Student: The target is archaeal ribonuclease P protein component 1: MHELTGLRVRVVLATDGGMIGMEGTVMNETRETLVIEDGHERIVPKRGTTFEFTLDDGSTSVLEGDAIAYRPEDRIKRAGDHRRRSRG
The starting design is a minibinder: SMEKQIKKIKESAEIAGRLIVKQTRLGLIKEKIAKEKLKDLKKLIKYLKRKAKTPKTKALAKSAIRTIKKYIKEIKKAMKEYKKKKKLNQ

Structure prediction before any mutation:
């Protein structure tokens, strides 16, 4: 998953219990955060947060924010390194 | 409302809990990360106890807490099982 902007997202686990159940659309992504909008923008840290994304085909994917704690361009490189290390 | 939030927390904890148990059993997340998730789940129990002020929200919180405790136990079990499996494969 290279591009998260535009996907529907839900926070399913977080250090702050008040964030859990938050839903919206990913409006922007930095190395450490997602900007999620549901009437207004909220900045959500990636590290320590578990996200459920709704994909274009309507299926869902649950990802750890720690695994996506890089910019999209850096994530392509890190995904290759991670896969090699995880399987090697 | 707080009732809606507690119901969302229970649903979300089930989704996250199933994922973390699976990832831990398969060795797809490091022990450090699994321990951090356990810490978050324990904090969530404290949050629910703090936010449940009425009899109805207390009943909902108790149900959510039972679910969270189930996954805490399952995650700990998965961690022990993976360590045992890894040691046998050395």
């Amino acid at each position: 998953m290279h591009e998260l902007t535009g996907l529907r997202v839900r926070v399913v686990l977080a250090t702050d219990g008040g964030m859990i159940g938050m839903e919206g659309t990913v409006m922007n992504e930095t190395r450490e955060t997602l900007v999620i909008e549901d009437g207004h923008e909220r900045i959500v840290p990636k590290r320590g947060t578990t996200f459920e994304f709704t994909l274009d085909d309507g299926s869902t994917s649950v990802l750890e924010g720690d695994a996506i704690a890089y910019r999209p361009e850096d994530r392509i490189k890190r995904a290759g390194d991670h896969r090699r290390r995880s399987r090697g | 409302s707080m009732e809606k939030q507690i119901k969302k927390i229970k649903e979300s904890a089930e989704i996250a809990g199933r994922l973390i148990v699976k990832q831990t059993r398969l060795g797809l997340i490091k022990e450090k990360i699994a321990k951090e998730k356990l810490k978050d789940l324990k904090k969530l129990i404290k949050y629910l106890k703090r936010k449940a002020k009425t009899p109805k929200t207390k009943a909902l919180a108790k149900s959510a807490i039972r679910t969270i405790k189930k996954y805490i136990k399952e995650i700990k079990k998965a961690m022990k099982e993976y360590k045992k499996k890894k040691k046998l494969n050395q």
The structures and binding effects here are all predictions, so they may be mistaken.

What does L44G do in the binder's second helix?

Tutor: It ranks better and is carried forward. L44 rests against the target's I20, whereas glycine only grazes that residue and G17. Elsewhere, binder K8, K37 and D40 gain contacts with target E23, T50 and A14 respectively, while binder I15 loses target V62. Removing the bulk may let the helices settle differently.

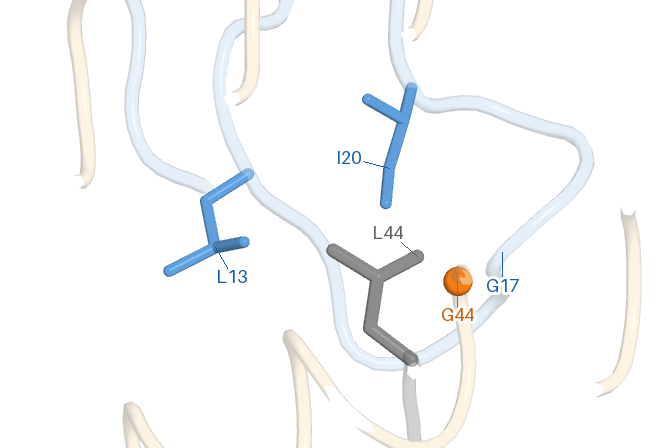
L44G near target L13, G17 and I20, with the old side chain gray, the new one orange and target residues blue. In every panel, a dashed line is a polar contact in that particular model; a bond that most other predictions lack is treated as absent in the text.

Student: What about K37R in the same helix?

Tutor: It ranks far worse. The lysine lies against target L13, hydrogen-bonds to T50 and forms a salt bridge with E64. Arginine keeps the charge, yet the binder can no longer be placed reliably. Its broader tip may not fit there.

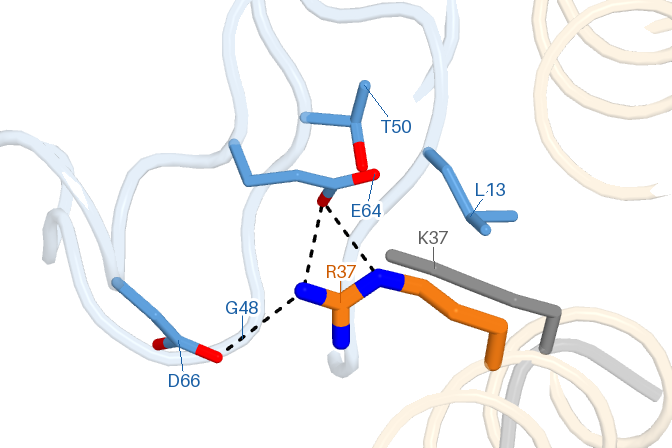
K37R with target L13, G48, T50, E64 and D66.

Student: And A16W, in the first helix?

Tutor: That is predicted to be very harmful. Alanine nestles against target V12 and L13, and with tryptophan no dependable binding arrangement emerges. There is probably too little room for the rings.

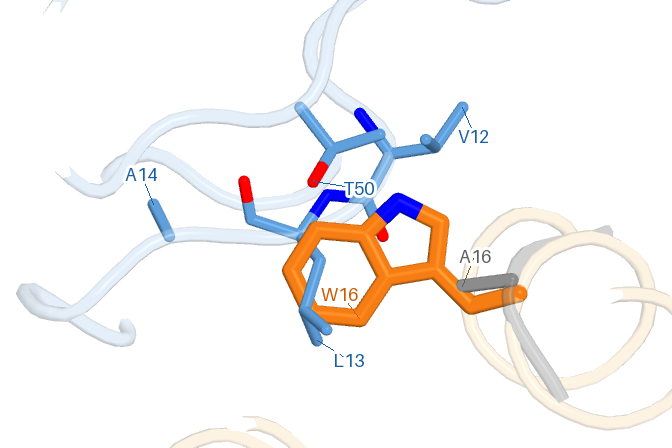
A16W laid onto the earlier design's pose, with target V12, L13, A14 and T50.

Student: How does I20P fare?

Tutor: It ranks much lower, leaving the docking uncertain. The binder's I20 only brushes target L13, so the likelier cause is proline disrupting the first helix.

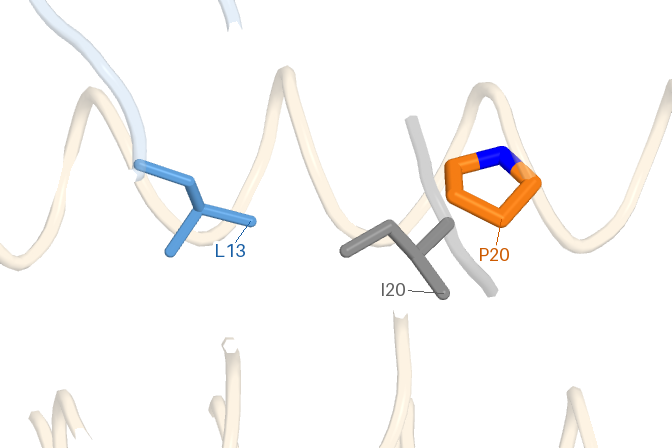
Binder I20P beside target L13.

Student: What happens with I15E?

Tutor: It is predicted to weaken binding greatly. Isoleucine covers target V12, while glutamate yields no trustworthy complex. A charge is presumably a poor partner for that nonpolar patch.

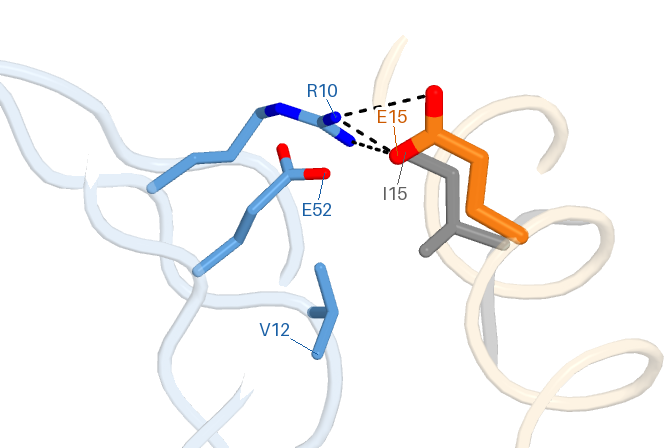
I15E with target R10, V12 and E52.

Student: What does A16I+I20Y+K43H do?

Tutor: The design ranks far worse and has no well-defined placement. Originally, A16 fits against target V12 and L13, binder I20 skims L13, and K43 skims target T15 and G17. Crowding at position 16 would agree with A16W, but no single substitution can be blamed.

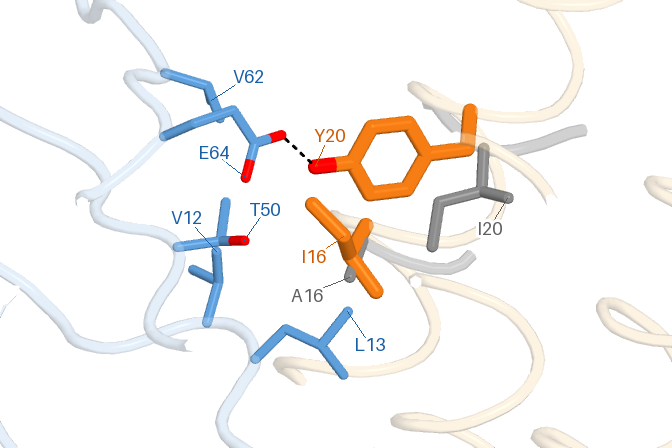
A16I+I20Y with target V12, L13, T50, V62 and E64.

Student: And K8N, in the first helix?

Tutor: It ranks higher and joins L44G in the best design so far. Lysine lies along target G21 and E23, forming a salt bridge with the latter. Asparagine stays against G21 and hydrogen-bonds to its backbone and to E23. A short amide seems to suit this exposed strand better than a flexible, charged chain.

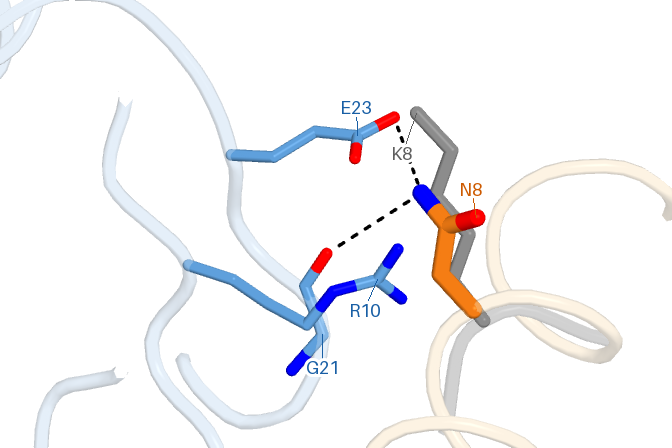
K8N with target R10, G21 and E23.

Student: What about I75V, in the third helix?

Tutor: It is predicted to be harmless, with about the same rank, and is not kept. Neither side chain makes lasting contact with the target.

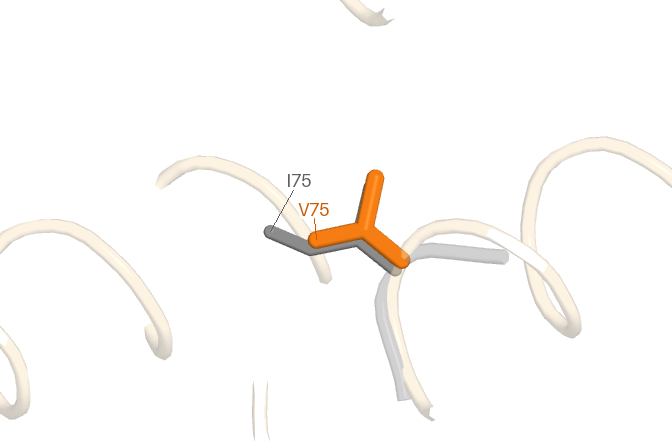
I75V, with no target residue close enough to draw.

Student: How does K37H compare?

Tutor: It ranks far lower. Lysine's contacts with target L13, T50 and E64 give way to an unresolved docking. Histidine is shorter and mostly neutral. Taken with K37R, this suggests that the site needs lysine's reach and shape along with its charge.

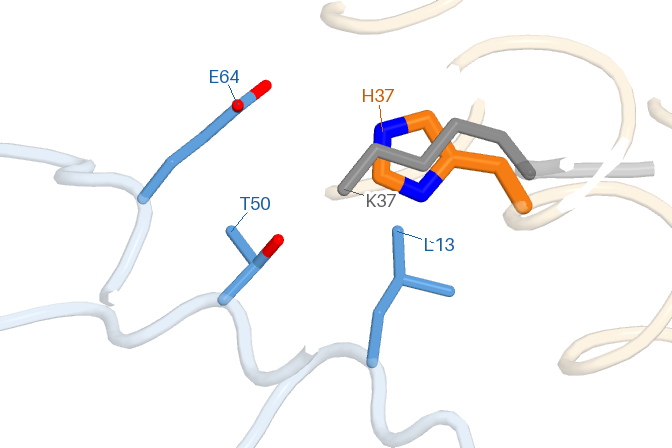
K37H with target L13, T50 and E64.

Student: And I15W?

Tutor: It is predicted to be strongly harmful. In the best design so far, isoleucine touches target V12 and E52, but tryptophan leaves no convincing binding mode. Since glutamate also fares badly, both nonpolar character and moderate size appear to matter.

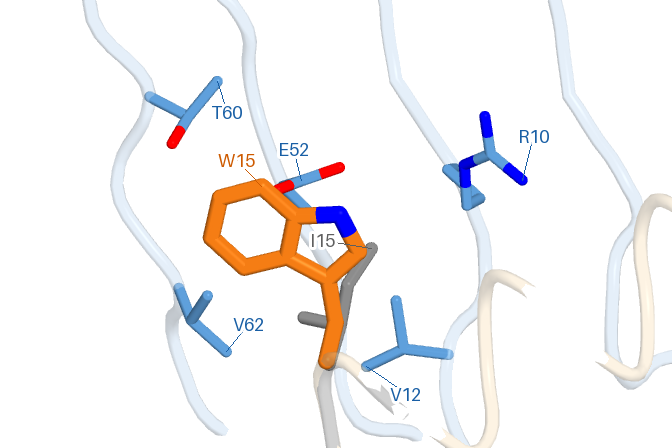
I15W laid onto the earlier design's pose, with target R10, V12, E52, T60 and V62.

Student: What does Q5K do, near the start of the first helix?

Tutor: It is predicted to strengthen binding, and it is kept. At this stage glutamine only just reaches target G18, whereas lysine hydrogen-bonds to its backbone. The longer chain plausibly brings its amino group within reach of a carbonyl oxygen.

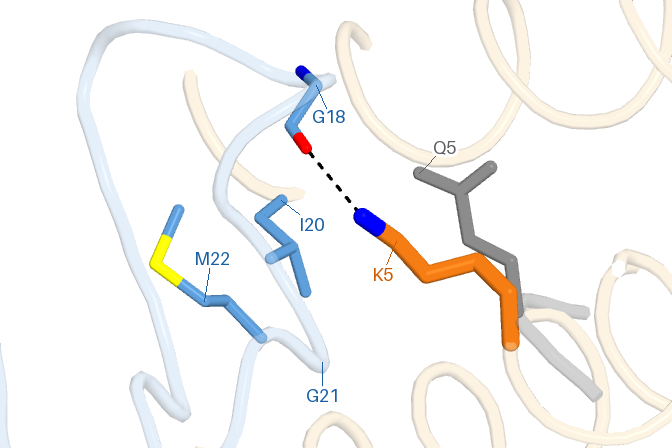
Q5K with target G18, I20, G21 and M22.

Student: What about L41M+K43Q+G44A, all in the second helix?

Tutor: Together they rank much worse. Methionine retains leucine's contact with target L13, and alanine, like glycine, hardly meets target I20. Glutamine, however, loses lysine's hydrogen bond to the target's T15 backbone, and binder D40 slips off T15 too. Loosening at that loop could contribute, though the individual effects cannot be separated.

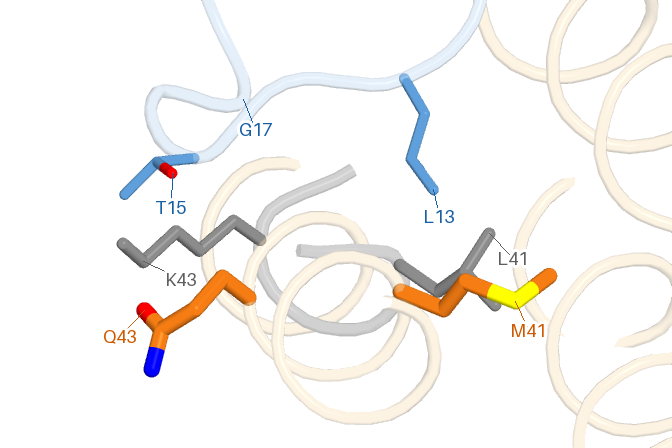
L41M+K43Q with target L13, T15 and G17.

Student: And K5V+L19Q+D40F?

Tutor: This design is predicted to weaken binding sharply. Valine gives up the backbone hydrogen bond to target G18, and binder N8 loses its own to target G21. Glutamine still meets target V62, but puts a polar group where leucine was. Phenylalanine keeps aspartate's contacts with target L13, A14 and T15 and adds G48. The lost hydrogen bonds may matter, but any of these substitutions could be responsible.

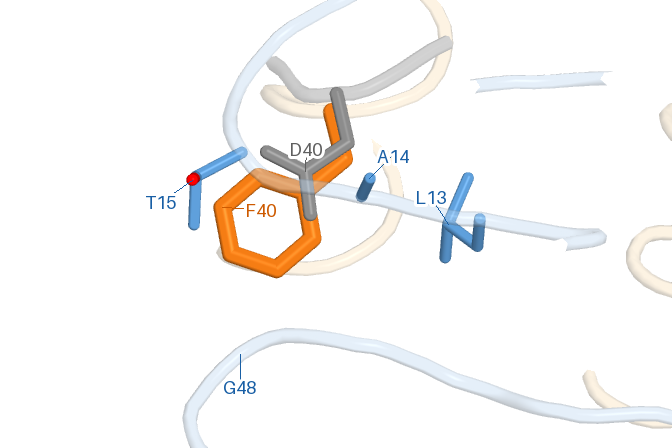
D40F with target L13, A14, T15 and G48.

Student: How does K4R+D40N+K69R fare?

Tutor: It ranks better, and all three substitutions carry forward. K4 scarcely reaches target E23, while arginine forms a salt bridge with it, despite nearing the target's positive R8. N40 keeps the contacts with target L13, A14 and T15 without aspartate's charge. Position 69, in the third helix, has no persistent target contact either way, and binder E11 loses its close fit against target R10. The new salt bridge may help, but the gain belongs to the combination.

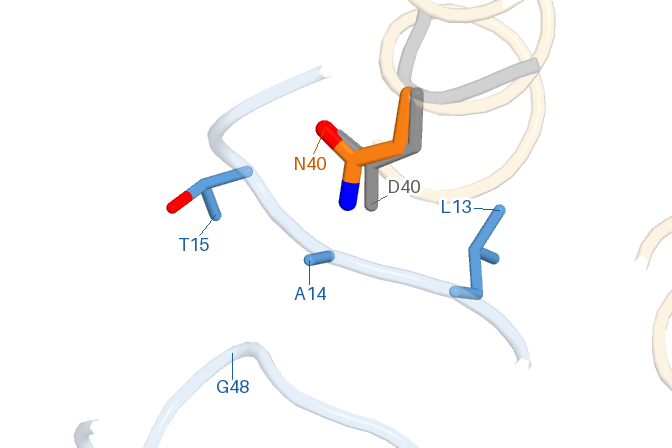
D40N with target L13, A14, T15 and G48.

Student: What about L28E, in a binder loop?

Tutor: The rank is essentially unchanged, so the best design so far stands. Neither leucine nor glutamate engages the target consistently.

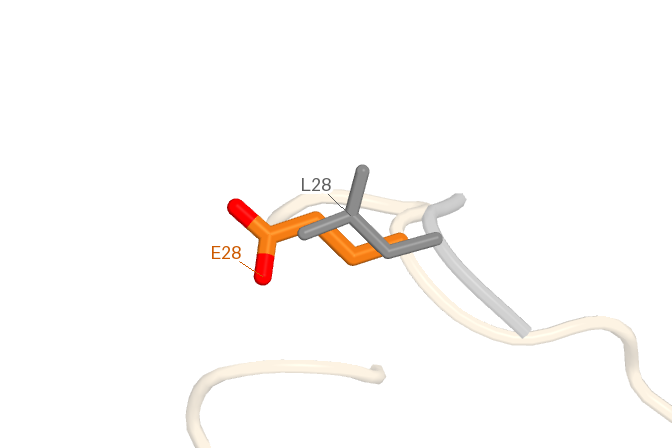
L28E, with no target residue near enough to show.

Student: And K43V?

Tutor: It ranks lower and is dropped. Valine touches target D16 but cannot replace lysine's hydrogen bond to the T15 backbone. Binder R4 also moves away from target R8, yet easing that repulsion apparently does not compensate.

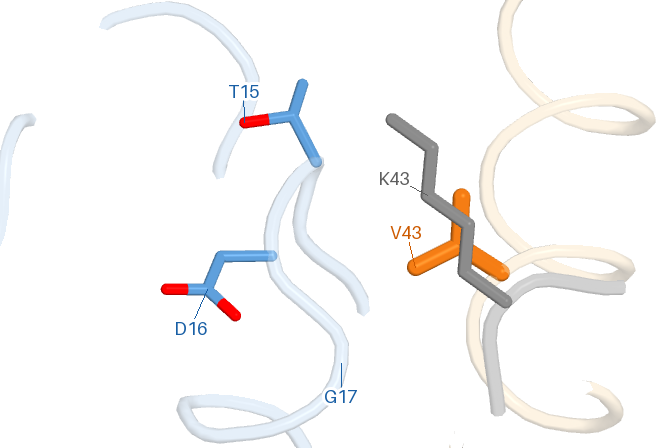
K43V with target T15, D16 and G17.

Student: Which design is best overall?

Tutor: The one carrying K4R+Q5K+K8N+D40N+L44G+K69R. It ranks far better than the start, and its interface is predicted with confidence.
Its sequence is: SMERKIKNIKESAEIAGRLIVKQTRLGLIKEKIAKEKLKNLKKGIKYLKRKAKTPKTKALAKSAIRTIRKYIKEIKKAMKEYKKKKKLNQ

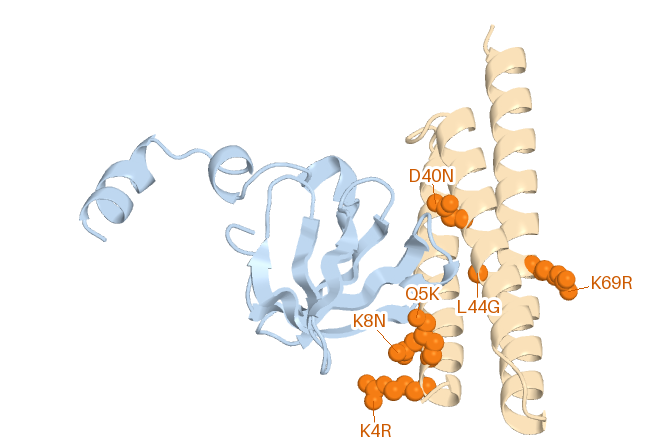
The whole final complex, with the target pale blue, the binder pale orange and side chains that differ from the start as orange spheres.

Student: What does this target want from a binder?

Tutor: The predictions favor a close nonpolar fit over target V12, L13 and V62. On the binder, that means a small residue at 16, isoleucine at 15, and the leucines at 19 and 41, though those leucines are never changed alone. Binder I9 covers target I20, Y47 covers target G17 and G18, and glycine is preferred to leucine at 44.

Around that patch, they favor well-placed polar groups. Binder K37 links target T50 and E64, while binder K5, N8, S12 and K43 hydrogen-bond to the target's backbone at G18 and I20, G21, V11 and T15 respectively. Binder R4 and E11 pair with target E23 and R10, and N40 lies along target L13 to T15.

They disfavor bulky rings at binder positions 15 and 16, glutamate at 15, proline at 20, valine at 43, and arginine or histidine at 37. The substitutions at 28 and 75, away from the interface, make little difference.